Student: The target is an N-acetyltransferase domain-containing protein from Gammaproteobacteria, possibly just one domain of it: MTIPNSLIIEVLNPIKLPLIKKLYKAHYPSGRAKKDELIITASREGVIVALLRLKTVEQYRLLTGMLVIPEVRGTSVGRTLLEHCENKVFEDGDYCFAFSYLEKYYAQHGFETIDSHELPNSLKMAFQRYVVSGKDLIPMQFIPSKVSKRAL

The starting design is a 67-residue minibinder: NGFTEEEIEEMRDFALLAYQLYREMIAEGDKLTLEEAARLYMEDEPEEIRKRRLLLEHLRYFERKFQ

How does it sit?

Tutor: Every structure and binding outcome here is a computed prediction, with no assay behind it. The binder's first two helices cover a helical stretch of the target. Binder Phe14 and Leu17 rest on target Ile15, while binder Leu21 and Met25 meet target Pro18 and Leu19. Binder Leu40 and Tyr41 add packing and hydrogen bonds. Around them, binder Asp30, Glu43 and Glu48 form salt bridges with target Lys22, Lys21 and Lys35, respectively.

Student: The first round swaps binder Asp30 to Tyr. This loop aspartate lies against target Lys22 and pairs with its charge.

Tutor: That is predicted to weaken binding greatly, and no reliable pose emerges. Tyrosine is neutral, so losing the salt bridge is a likely cause. The starting sequence remains the working design, our baseline for comparison.

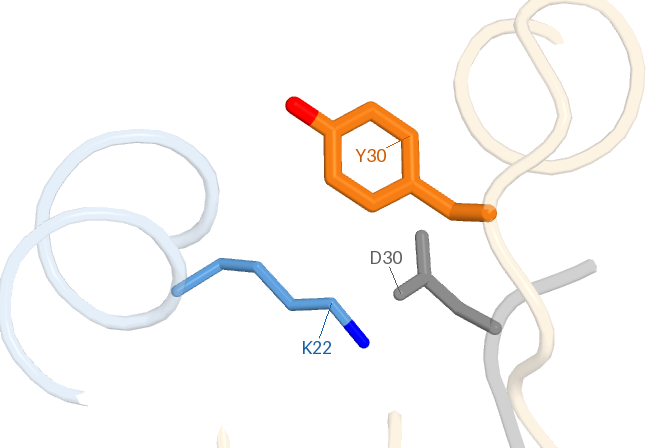
Binder Asp30 to Tyr near target Lys22, with the old side chain gray, the new one orange and target residues blue. Throughout, dashed lines are the polar contacts of just the one model drawn; the discussion ignores those that don't recur across predictions.

Student: What about binder Ala18 to Ser, in the first helix? The alanine only grazes target Ile15.

Tutor: Predicted binding weakens, and the binder's placement becomes uncertain. A hydroxyl may be unwelcome beside greasy Ile15, and serine also favors helices less. Alanine stays.

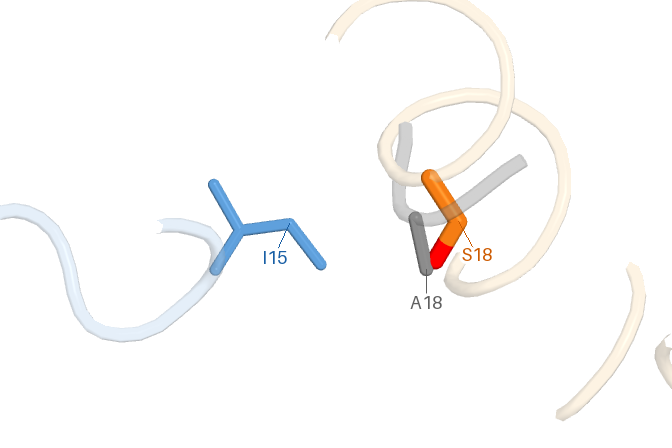
Binder Ala18 to Ser beside target Ile15.

Student: In the second helix, binder Arg39 just brushes target Lys21. What does Arg39 to Tyr do?

Tutor: It is predicted to weaken binding, with no dependable pose, so it is dropped. Such a faint original contact doesn't explain the loss.

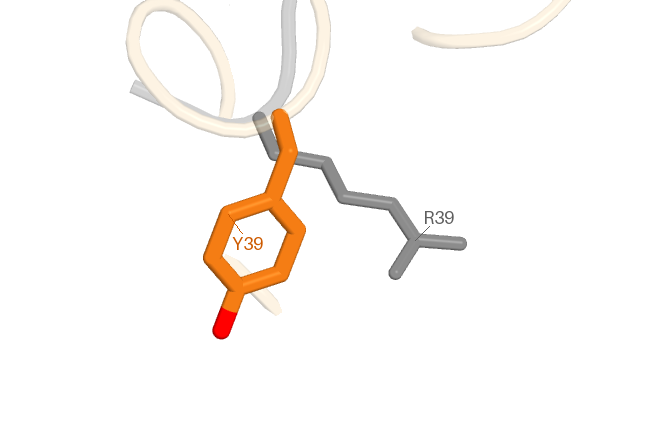
Binder Arg39 to Tyr, laid onto the earlier pose, with no target residue near enough to draw.

Student: Next is binder Phe14 to Leu, where the first helix presses on target Ile15.

Tutor: Binding is expected to weaken sharply, and the pose is unresolved. Leucine is hydrophobic too, but probably can't replace the broad, flat ring. Phenylalanine stays.

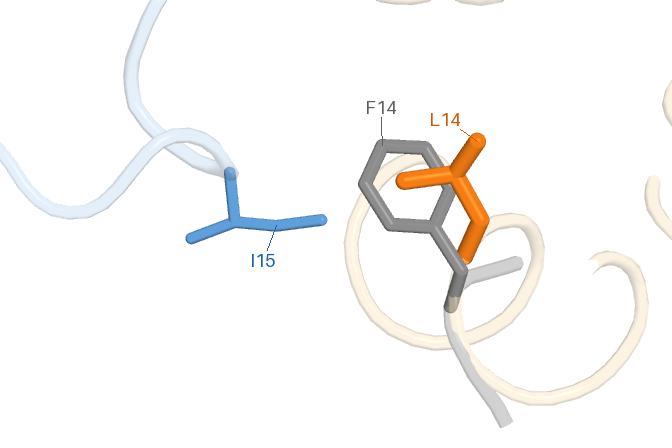
Binder Phe14 to Leu, laid onto the earlier pose, beside target Ile15.

Student: One helical turn along, binder Leu17 also leans on target Ile15. How does Leu17 to Val fare?

Tutor: The prediction is much weaker binding, without a trustworthy pose, so the swap is discarded. Valine branches close to the backbone and may fit awkwardly here, though that is a guess.

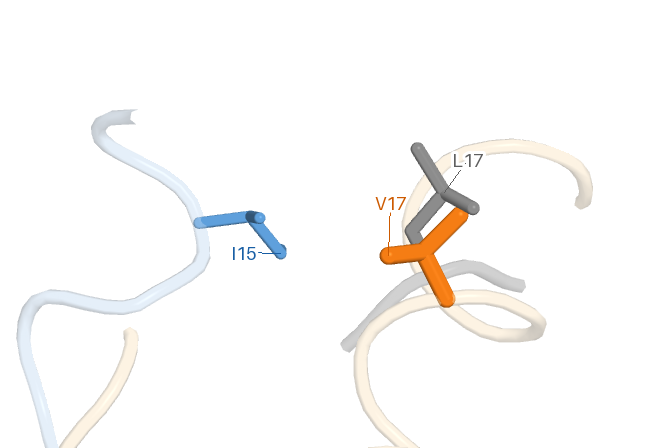
Binder Leu17 to Val next to target Ile15.

Student: And binder Glu43 to Tyr? That loop glutamate has a salt bridge to target Lys21.

Tutor: This swap is predicted to weaken binding and leaves the placement in doubt. As at binder Asp30, a lysine presumably loses its negative partner. We keep glutamate.

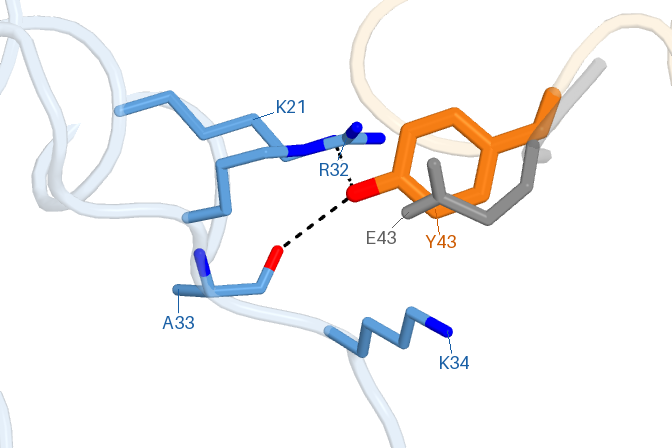
Binder Glu43 to Tyr amid target Lys21, Arg32, Ala33 and Lys34.

Student: Binder Tyr41, in the second helix, covers target Ile15 and Pro18 and hydrogen-bonds to the Ile15 backbone. What about Tyr41 to His?

Tutor: Predicted binding hardly changes, so tyrosine stays. Histidine keeps the packing but loses the hydrogen bond. Meanwhile, binder Glu43 gains one to the backbone of target Lys35, and binder Met25 leaves target Pro18. Either these shifts balance, or the ring's packing matters more than its hydrogen bond.

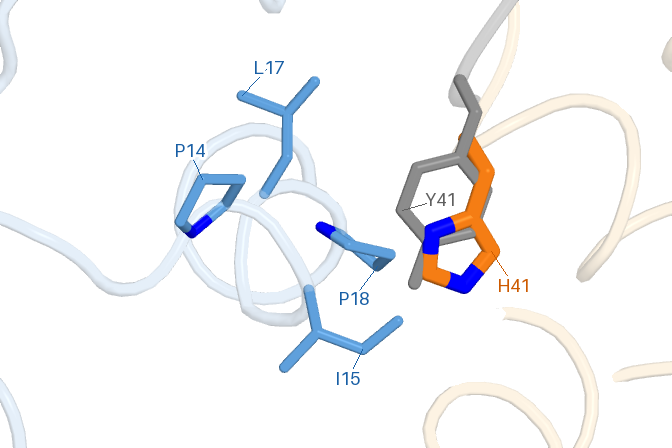
Binder Tyr41 to His with target Pro14, Ile15, Leu17 and Pro18.

Student: In the adjoining loop, binder Met42 scarcely reaches target Lys35. The swap is Met42 to Tyr.

Tutor: It is predicted to strengthen binding greatly, and joins the working design. Tyrosine now lies against Lys35. An aromatic face suits lysine's long carbon chain and positive tip, which may explain the gain.

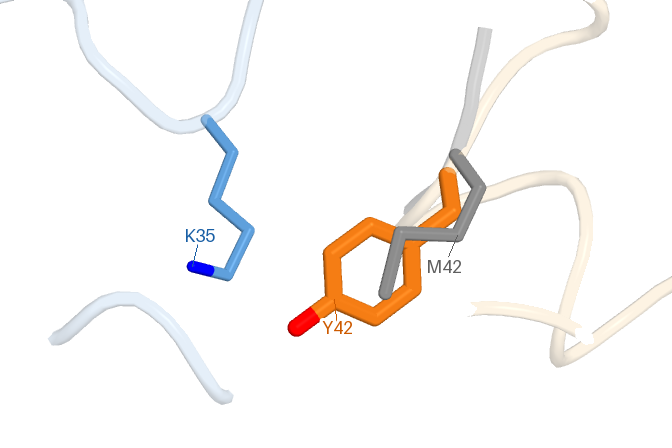
Binder Met42 to Tyr beside target Lys35.

Student: This round combines binder Leu17 to Gly, Leu32 to Tyr in a loop, and Arg53 to Ala and Glu57 to Arg in the third helix. Only Leu17 has a steady contact, with target Ile15.

Tutor: Together they are predicted to strengthen binding, and all four carry forward. Gly17 only skims Ile15, and the others still have no lasting contact. The contacts don't explain the gain, and no single swap can take credit. Binder Leu17 is evidently dispensable in this setting, despite the valine result.

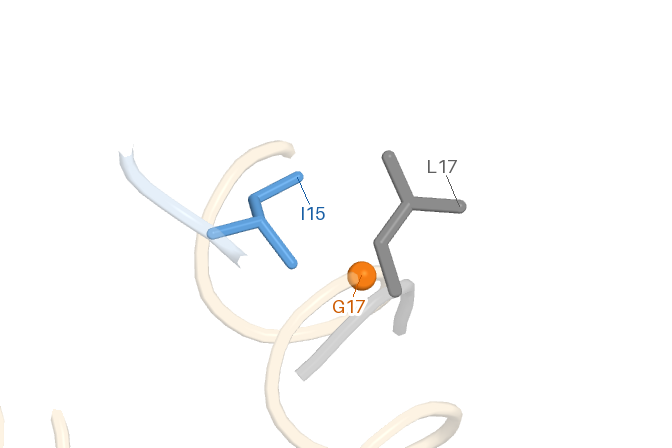
Binder Leu17 to Gly near target Ile15.

Student: In this working design, binder Phe14 nestles against target Pro14, Ile15 and Lys35. What happens with Phe14 to Val?

Tutor: Predicted binding weakens severely. The binder adopts a different pose, with valine just grazing target Val132. This suggests the ring helps hold the binder at its site, and we keep it.

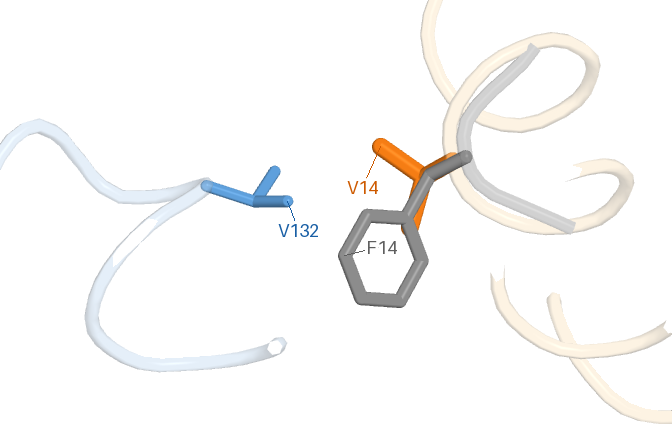
Binder Phe14 to Val near target Val132, with the old binder laid onto the new pose.

Student: Binder Leu40, in the second helix, touches target Pro18 and Lys21, with a backbone hydrogen bond to that lysine. What about Leu40 to Val?

Tutor: Binding is expected to stay about level, so leucine remains. Valine keeps the packing and adds target Leu17, but the hydrogen bond disappears. Those changes may offset each other.

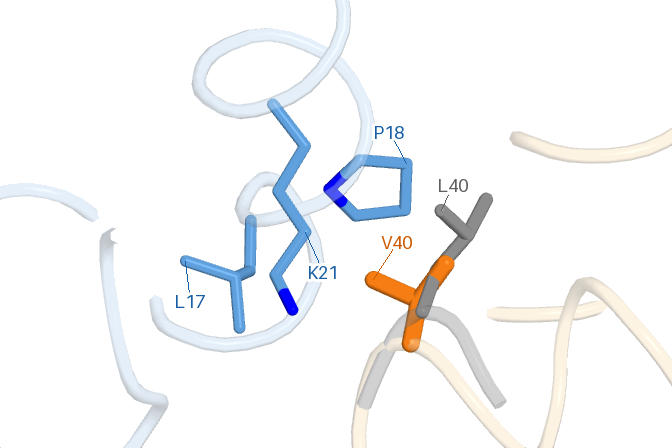
Binder Leu40 to Val with target Leu17, Pro18 and Lys21.

Student: Binder Ala37, in the same helix, makes no consistent contact with the target. How does Ala37 to Phe do?

Tutor: Stronger binding is predicted, and the working design takes the swap. Phenylalanine reaches target Pro18. Aromatic rings pack well against proline, so it probably covers surface that alanine cannot reach.

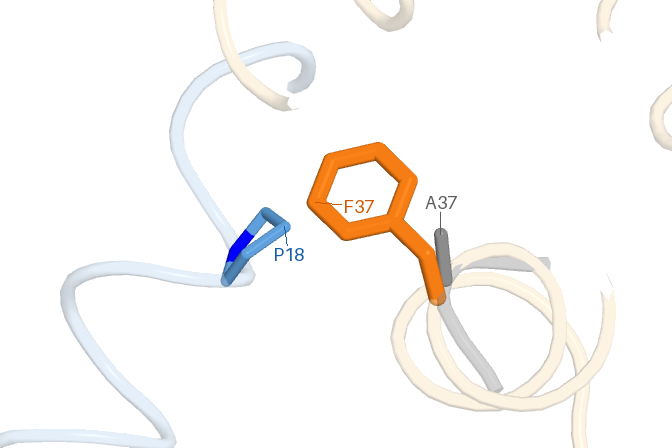
Binder Ala37 to Phe beside target Pro18.

Student: Now binder Leu40 to Met, with the leucine still on target Pro18 and Lys21?

Tutor: The prediction shows little difference, and leucine stays. Methionine preserves both the packing and the backbone hydrogen bond. This position seems to accept varied hydrophobic shapes.

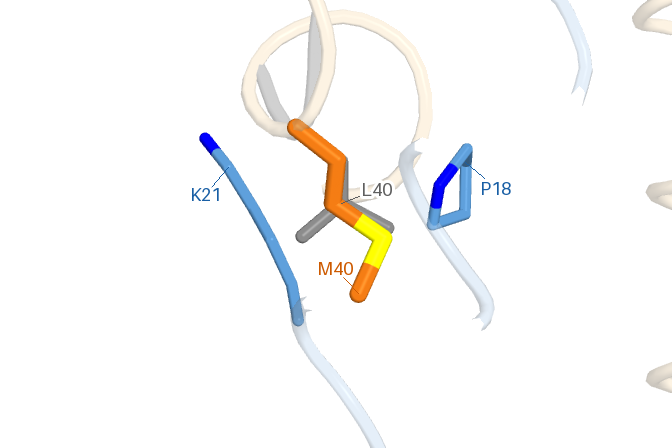
Binder Leu40 to Met with target Pro18 and Lys21.

Student: Another round combines binder Phe14 to Tyr, Ala18 to Ile, Leu21 to Glu and Tyr42 to Asn. Phe14 meets target Pro14, Ile15 and Lys35, and Ala18 brushes Ile15. Binder Leu21 covers target Pro18 and Leu19, and binder Tyr42 rests on target Lys35.

Tutor: The set is predicted to weaken binding drastically, with no credible pose, and none of it is kept. Putting a charge on a hydrophobic patch and removing the ring at binder position 42 are plausible causes, but the effects can't be separated.

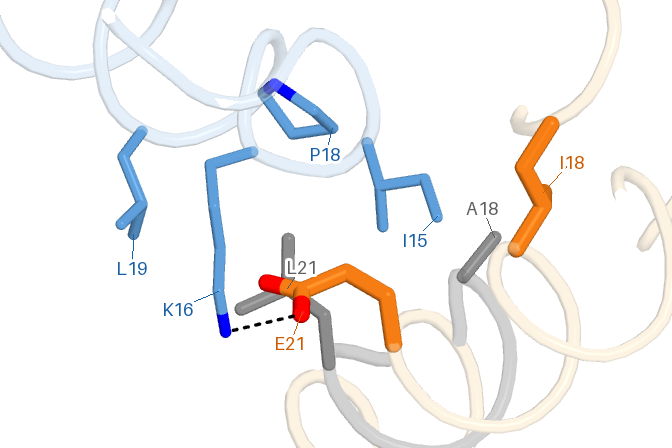
Binder Leu21 to Glu and Ala18 to Ile near target Ile15, Lys16, Pro18 and Leu19.

Student: What about binder Phe14 to Ile alone, replacing the ring against target Pro14, Ile15 and Lys35?

Tutor: Much weaker binding is predicted, so the ring stays. Isoleucine holds only Ile15, and binder Tyr41 loses a contact it has in the working design, with target Leu17. Hydrophobicity without the ring's reach seems insufficient.

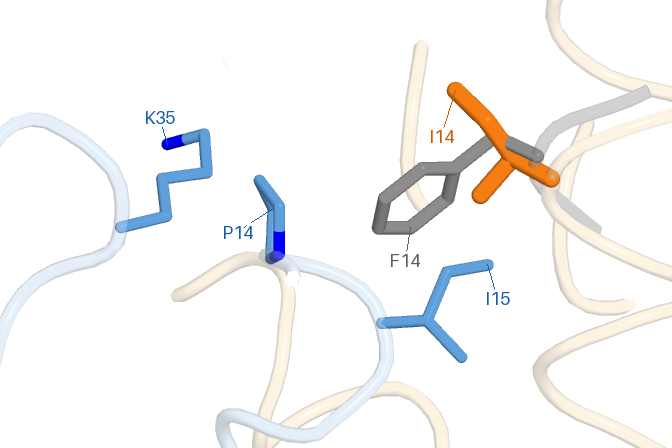
Binder Phe14 to Ile with target Pro14, Ile15 and Lys35.

Student: And binder Phe14 to Arg, at that same spot?

Tutor: It is predicted to weaken binding heavily and is set aside. Arginine hardly meets target Ile15, and binder Tyr41 again loses target Leu17, though binder Glu48 gains a salt bridge to target Lys35. A flexible, positive side chain probably suits neither the greasy surface nor the nearby lysine.

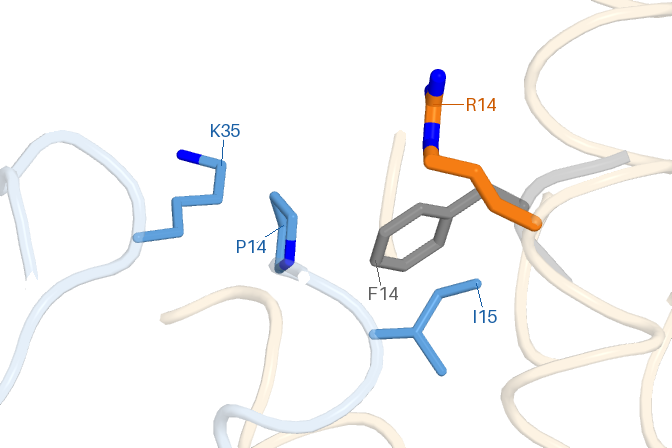
Binder Phe14 to Arg with target Pro14, Ile15 and Lys35.

Student: Which design comes out best overall?

Tutor: The one carrying Met42 to Tyr, Leu17 to Gly, Leu32 to Tyr, Arg53 to Ala, Glu57 to Arg and Ala37 to Phe. It is predicted to bind far more strongly than the start, with a confidently modelled interface: NGFTEEEIEEMRDFALGAYQLYREMIAEGDKYTLEEFARLYYEDEPEEIRKRALLLRHLRYFERKFQ

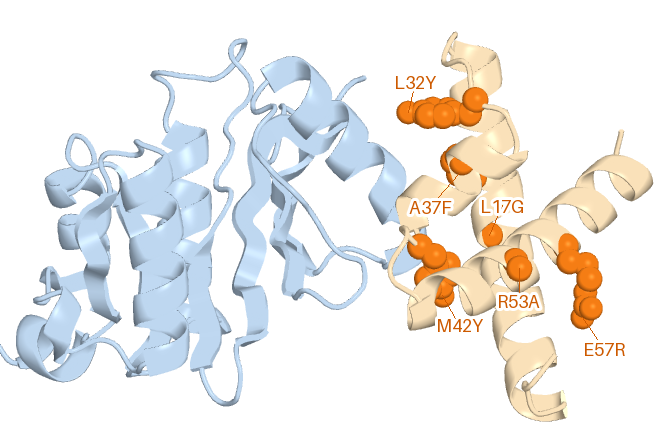
The final complex, with the target pale blue, the binder pale orange and side chains that differ from the start as orange spheres.

Student: So what does this target want from a binder?

Tutor: The predictions favor hydrophobic cover over target Ile15, Pro18 and Leu19, with aromatic rings in key places: binder Phe14 against target Pro14, Ile15 and Lys35, binder Phe37 on target Pro18, and binder Tyr42 on target Lys35. Binder Leu21 and Met25 complete that cover, though neither is tested alone. Binder position 40 accepts leucine, valine or methionine, and position 41 tyrosine or histidine.

At the rim, they favor acids, with binder Asp30 pairing with target Lys22, and binder Glu43 with target Lys21 and Lys34. They argue against trading those acids or binder Arg39 for tyrosine, putting valine at binder position 17 or serine at 18, and replacing binder Phe14 with an aliphatic side chain or arginine.